# Varying a minibinder against methionine–tRNA ligase

A few β-strands and their neighbouring loops form the surface that this 68-residue helical minibinder covers, a patch where small nonpolar side chains lie among charged ones. The target is methionine–tRNA ligase from the Patescibacteria group, the enzyme that attaches methionine to its tRNA.

Target sequence: MDKKPTITIDDFAKLDIRVGKIIAAEKIPDTDKLIKFSVDLGEEAPRQILSGIAEHFPDPLTLVGKLVPVITNLAPRTIRGHESNGMIMYAVGLPGQGEGENFTTLEPGKEIAVGTLVR

Starting binder: SREEEAYDAIKDAIFDRMSAAHRKGKLSGEEKRMLYGEAAFLLRLAERMGDEDVAEVLRRLMAALERQ

Co-folded model of the target and the binder:
């Protein structure tokens, strides 16, 4: 596996990563892999965020209530007619380590407020 | 249950409309009234279902709409 090039702390500082709470989740019916999330980041309205992870979570409602790290300052994207305004971060298993069992959410070690900075 | 499934479907439909409104940015007076009404309706459902996370988001949204 090739390692990514070295970056500076200033490169990392460009990311705005916050704790968000998943408050709704639905598999998008006409796709094999897309789950649509509504995520509370402490803003005036929840954000819609898409993840291509349905094969790892056959019942996406099990993810509702989880606190997760979210990259909040990516440009919006449209995927299959749905807008995505951020990226939820996951732990992704390496090749050959058992699919599904090695893909999961990353959660805080304790209860913490939505919108809390991750750095 | 059938009640939880219905609630989830209503929540998804209303959050889709909220997301579209948020993308638009500036809302007409009619659009604000419609969104406020939908938020108030879902808030009552969320309170009945004990879904405080959703209720808190809806209260925040309704307060923001009142300031505009």
């Amino acid at each position: 596996m090739d390692k990514k090039p070295t970056i500076t702390i200033d490169d990392f500082a460009k990311l705005d990563i916050r704790v968000g709470k998943i408050i709704a989740a639905e598999k998008i019916p006409d796709t094999d892999k897309l789950i649509k999330f509504s995520v509370d980041l402490g803003e005036e309205a929840p954000r819609q965020i898409l993840s291509g992870i349905a094969e790892h979570f056959p019942d996406p409602l099990t993810l509702v209530g989880k606190l997760v790290p979210v990259i909040t300052n990516l440009a919006p994207r449209t995927i299959r007619g749905h807008e995505s305004n951020g990226m939820i971060m996951y732990a992704v298993g390496l090749p050959g380590q058992g699919e599904g069992e090695n893909f999961t959410t990353l959660e805080p070690g304790k209860e913490i407020a939505v919108g809390t900075l991750v750095r | 249950s059938r009640e939880e499934e219905a609630y989830d479907a209503i929540k998804d439909a209303i959050f889709d409309r909220m997301s579209a409104a948020h993308r638009k940015g500036k809302l007409s007076g009619e659009e604000k009234r419609m969104l406020y009404g939908e938020a108030a309706f879902l808030l009552r459902l969320a309170e009945r279902m004990g879904d405080e996370d959703v209720a808190e988001v809806l209260r925040r949204l309704m307060a923001a709409l009142e300031r505009q």

All structures and changes in binding described here come from computation, not measurement. Each design makes one replacement in the parent sequence, meaning the best-ranked binder up to that point.

## L61F

What does an aromatic ring do at position 61 of the binder's third helix? L61F is predicted to improve binding greatly, and this design becomes the parent sequence. Leucine only grazes target E44, whereas phenylalanine rests against target A45. Binder H22 also gains contact with A45, although binder R60 loses contact with E44. The larger ring probably fills space beside this target loop.

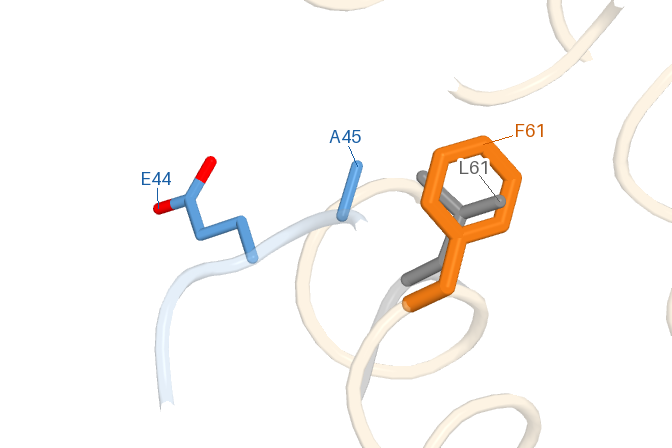
L61F beside target E44 and A45, with the old side chain in gray, the new one in orange and target residues in blue. The close-ups each come from a single predicted structure, whose polar contacts are dashed; the discussion ignores those that don't recur across predictions.

## R23Q

Does position 23, in the first helix, need a charge? R23Q ranks about level with the parent sequence and is not kept. Arginine's salt bridge to target E83 becomes a hydrogen bond from glutamine, and binder H22 loses its contact with target A45. A neutral polar group seems to serve about as well.

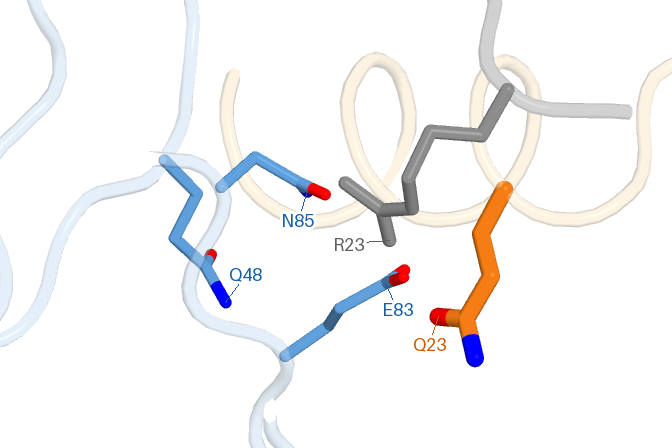
R23Q with target Q48, E83 and N85.

## H22L

Can leucine stand in for the neighbouring histidine? H22L ranks far lower, so histidine stays. Its ring lies against target A45, but the leucine design cannot be placed reliably on the target. The flat shape or polarity of histidine may matter here.

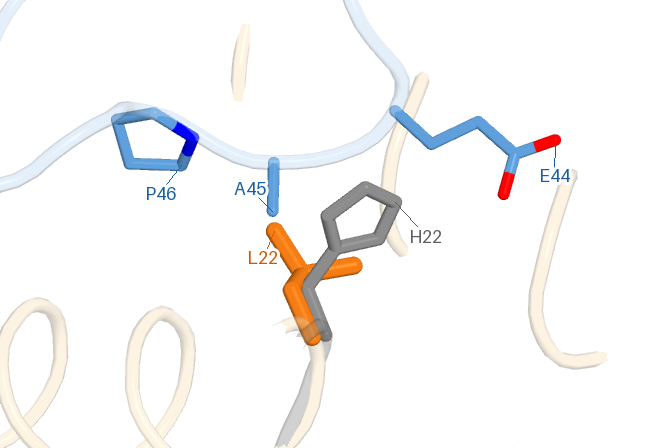
H22L, overlaid on the parent's pose, near target E44, A45 and P46.

## D53I

What if a hydrophobic residue takes position 53 in the third helix? D53I is far inferior by the score and is dropped. Both side chains touch target K21, but only aspartate forms a salt bridge with it, which suggests that the charge pairing is what counts.

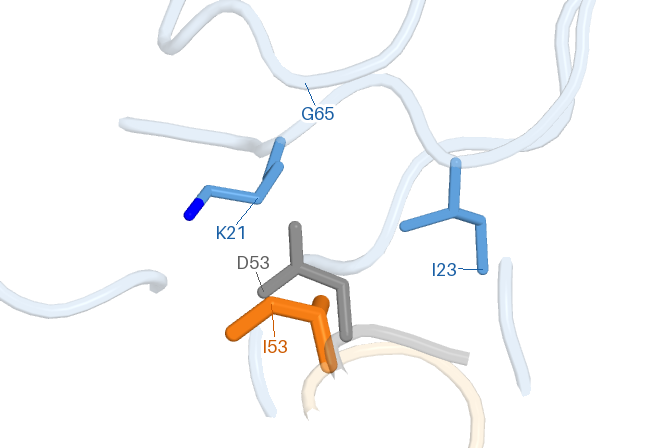
D53I with target K21, I23 and G65.

## K11F

How does phenylalanine fare at position 11 in the first helix? K11F is predicted to impair binding severely, and lysine is retained. Lysine donates a hydrogen bond to the backbone of target I23 and leans on target A24. Phenylalanine cannot make that bond, which may be why its design has no dependable bound model.

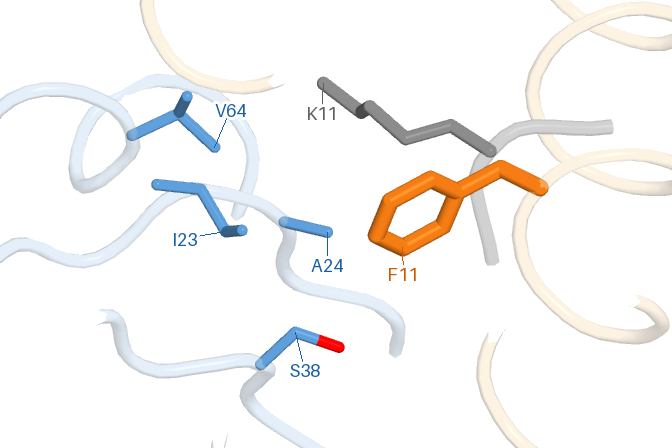
K11F with target I23, A24, S38 and V64.

## M18E

Does an acid suit position 18 of the same helix? M18E ranks far below the parent sequence and is set aside. Methionine sits against the nonpolar ring of target P46, while the glutamate design's placement is uncertain. Drawing a charge out of water and onto proline is probably costly.

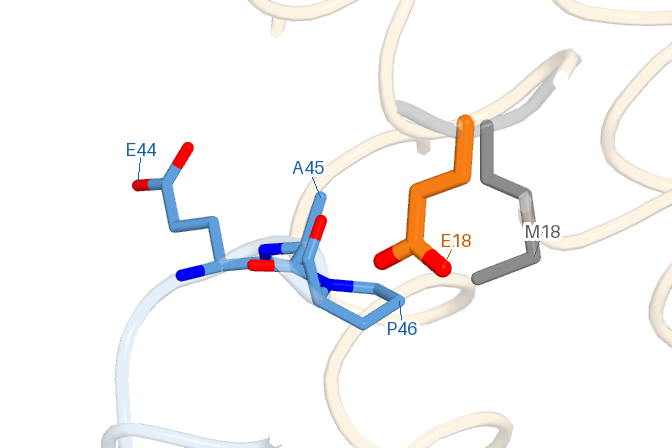
M18E, superimposed on the parent's pose, near target E44, A45 and P46.

## A64Y

What comes of a much larger side chain at position 64 in the third helix? A64Y ranks higher and joins L61F in the parent sequence. Like alanine, tyrosine contacts target E44, and binder H22 now forms a hydrogen bond to that glutamate. The broad ring may help hold E44 within the histidine's reach.

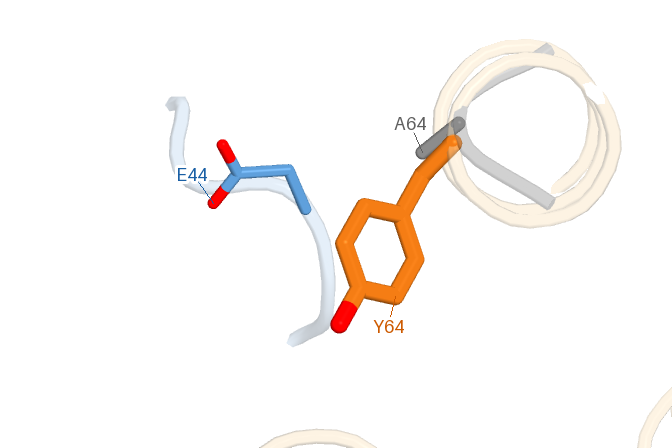
A64Y beside target E44.

## R23Q with Y64 present

Does glutamine at position 23 behave differently in this background? R23Q again leaves the ranking essentially unchanged, and arginine remains. This time the salt bridge to target E83 gives way to only glancing contact with target E83 and N85, so the bridge appears to contribute little.

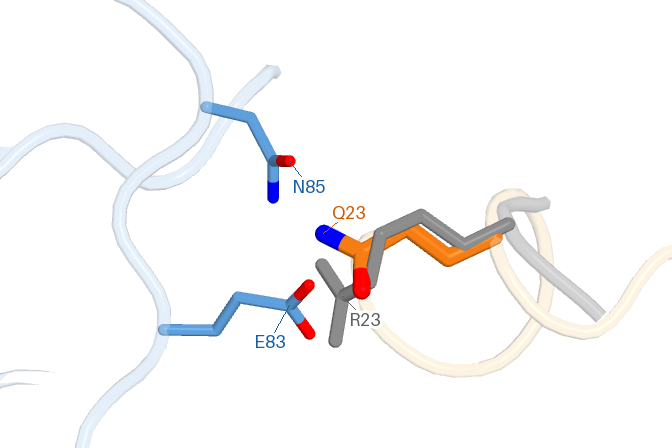
R23Q with target E83 and N85.

## R60M

Can a long, uncharged side chain serve at position 60 in the third helix? By the score, R60M is far inferior, and it is discarded. Arginine forms a salt bridge with target D40, lies against target G42 and hydrogen-bonds to the backbone of target E43. Methionine offers neither charge nor a donor group, a likely reason that no trustworthy pose emerges.

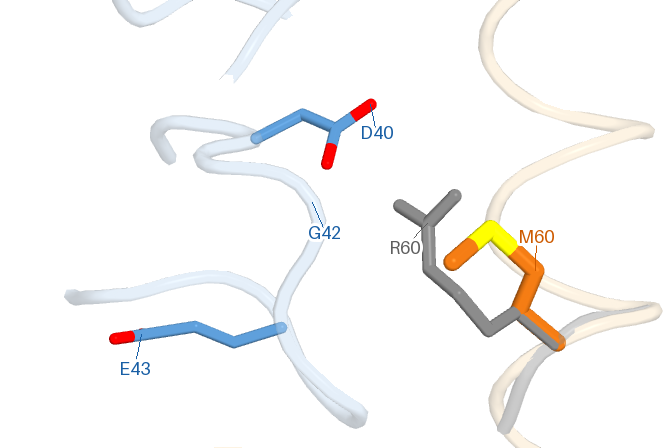
R60M, overlaid on the parent's pose, with target D40, G42 and E43.

## D16S

What happens when serine replaces the aspartate at position 16 in the first helix? D16S is predicted to improve binding and is carried forward. Aspartate makes a salt bridge with target K36, whereas serine hydrogen-bonds to both K36 and target Q48. The small hydroxyl seems to fit these partners well enough to outweigh the lost charge pair.

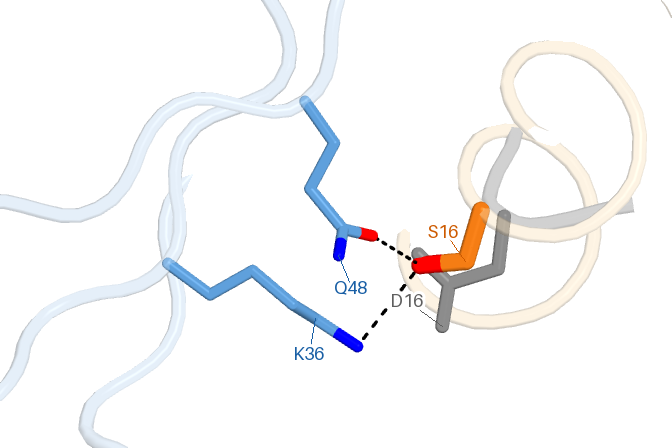
D16S with target K36 and Q48.

## R60K

Is lysine interchangeable with arginine at position 60? R60K ranks much lower, leaving the parent sequence as it is. Arginine engages target D40, G42 and the E43 backbone, while the lysine design yields no reliable complex. Since the positive charge is preserved, the reach and multiple donors of arginine's forked tip are probably what this site needs.

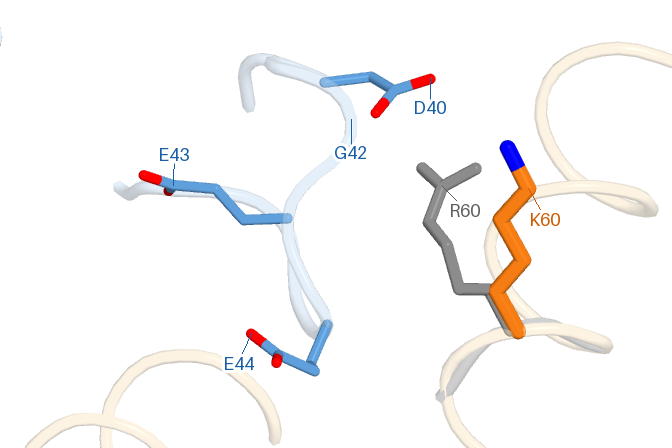
R60K, placed on the parent's pose, near target D40, G42, E43 and E44.

## F61L

With Y64 and S16 in the binder, what does a return to leucine at position 61 do? F61L is predicted to impair binding sharply, so phenylalanine stays. Its contact with target A45 dwindles to a light brush against E44 and A45. Binder M18 loses contact with target P46, and the hydrogen bonds from binder S19 to the P46 backbone and from binder H22 to E44 disappear, though binder K11 gains contact with target A24. The ring appears to help seat the first helix as well as its own.

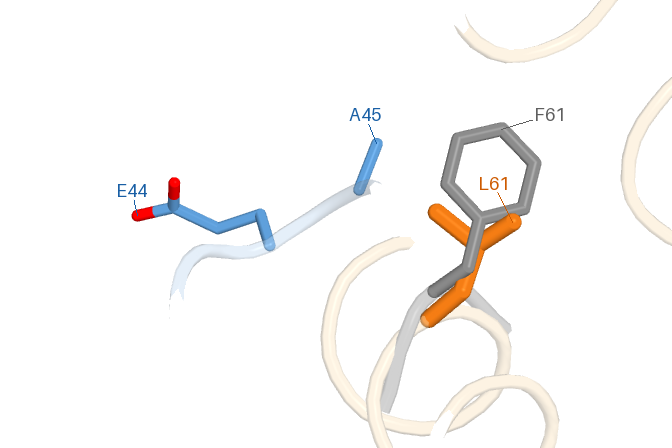
F61L beside target E44 and A45.

## D12G

What is the effect of removing the side chain at position 12 in the first helix? D12G is comparable by the score and is not adopted. Aspartate lies against the like-charged target E26, while glycine scarcely reaches target E26 or K36. Any relief from repulsion may be offset by lost contact or by glycine's poor fit to helices.

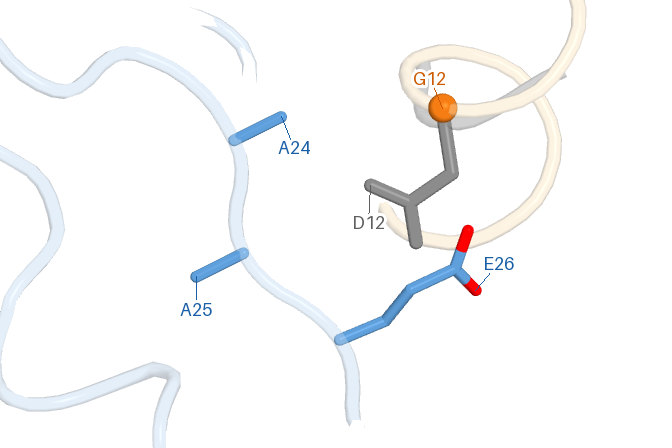
D12G with target A24, A25 and E26.

## Y64K

How does a positive charge compare with the ring at position 64? Y64K ranks lower, and tyrosine is kept. Lysine maintains contact with target E44 and adds a salt bridge, but the hydrogen bond from binder H22 to E44 is lost. The new charge pair apparently does not repay the loss of that bond and the ring's surface.

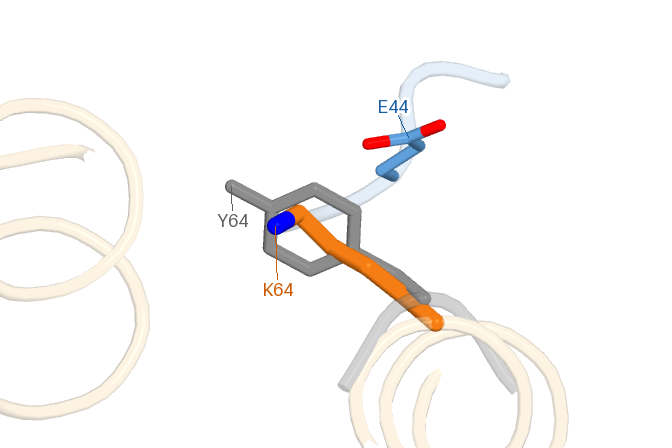
Y64K beside target E44.

## R60P

What does proline do at position 60? R60P is much inferior by the score and is rejected. Its bound position is unresolved, and proline cannot reproduce arginine's bonds to target D40 and the E43 backbone. It may also distort the helix, although the methionine and lysine designs suggest that losing arginine is enough.

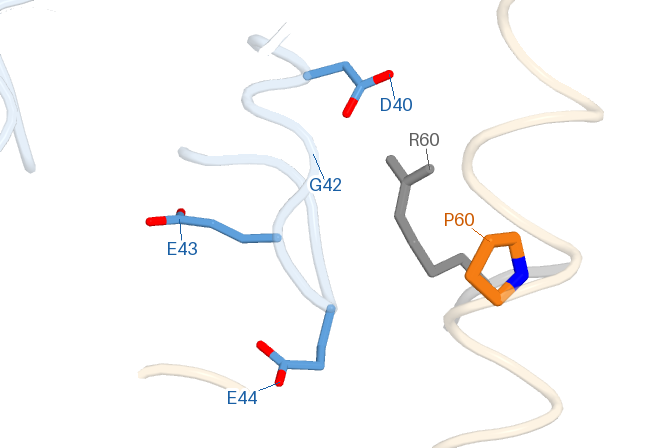
R60P, overlaid on the parent's pose, near target D40, G42, E43 and E44.

## K11Q

Can a neutral polar side chain take over at position 11? K11Q ranks lower, so lysine remains. Glutamine rests on target A24 but does not make lysine's hydrogen bond to the backbone of target I23. As with phenylalanine, the missing bond is a plausible cause.

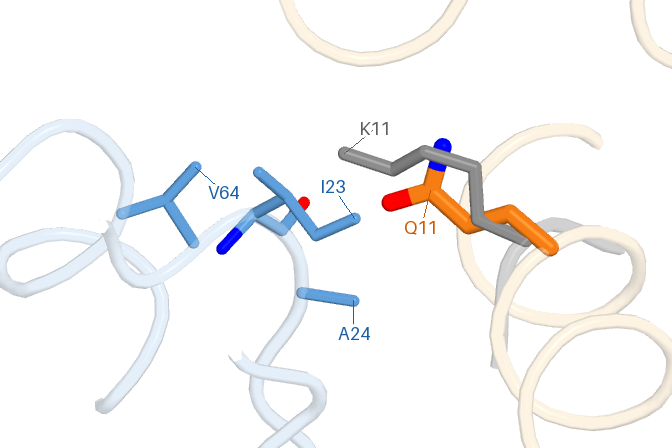
K11Q with target I23, A24 and V64.

## L61F+A64Y+D16S

The best design of the series carries L61F+A64Y+D16S. It ranks far higher than the starting binder, and its interface is predicted with confidence.

Final binder: SREEEAYDAIKDAIFSRMSAAHRKGKLSGEEKRMLYGEAAFLLRLAERMGDEDVAEVLRRFMAYLERQ

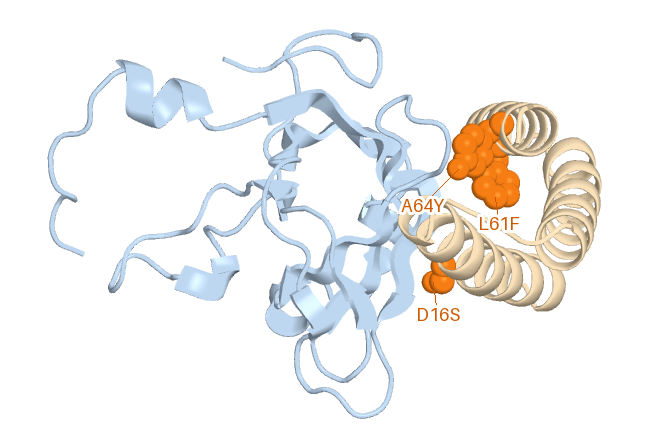
The whole final complex, with the target in pale blue, the binder in pale orange and the side chains of L61F+A64Y+D16S as orange spheres.

## What this target wants from a binder

The predictions favor close packing around the target loop from G42 to P46. The binder supplies aromatic rings at 61 and 64 against target A45 and E44, histidine at 22 reaching both, and nonpolar methionine at 18 against P46. Binder F15 and V57 also cover target I23 and P46, though neither is varied here.

The favored polar contacts are specific: arginine at 60 for target D40 and the E43 backbone, an acid at 53 for target K21, lysine at 11 for the target I23 backbone, and a small hydroxyl at 16 for target K36 and Q48. Binder positions 12 and 23 tolerate the replacements tried.

The models argue against leucine at 22 or 61, an acid at 18, and giving up the polar anchors at 11, 53 and 60. They also caution against choosing by charge alone, since at both 16 and 64 a neutral side chain outranks one that forms a salt bridge.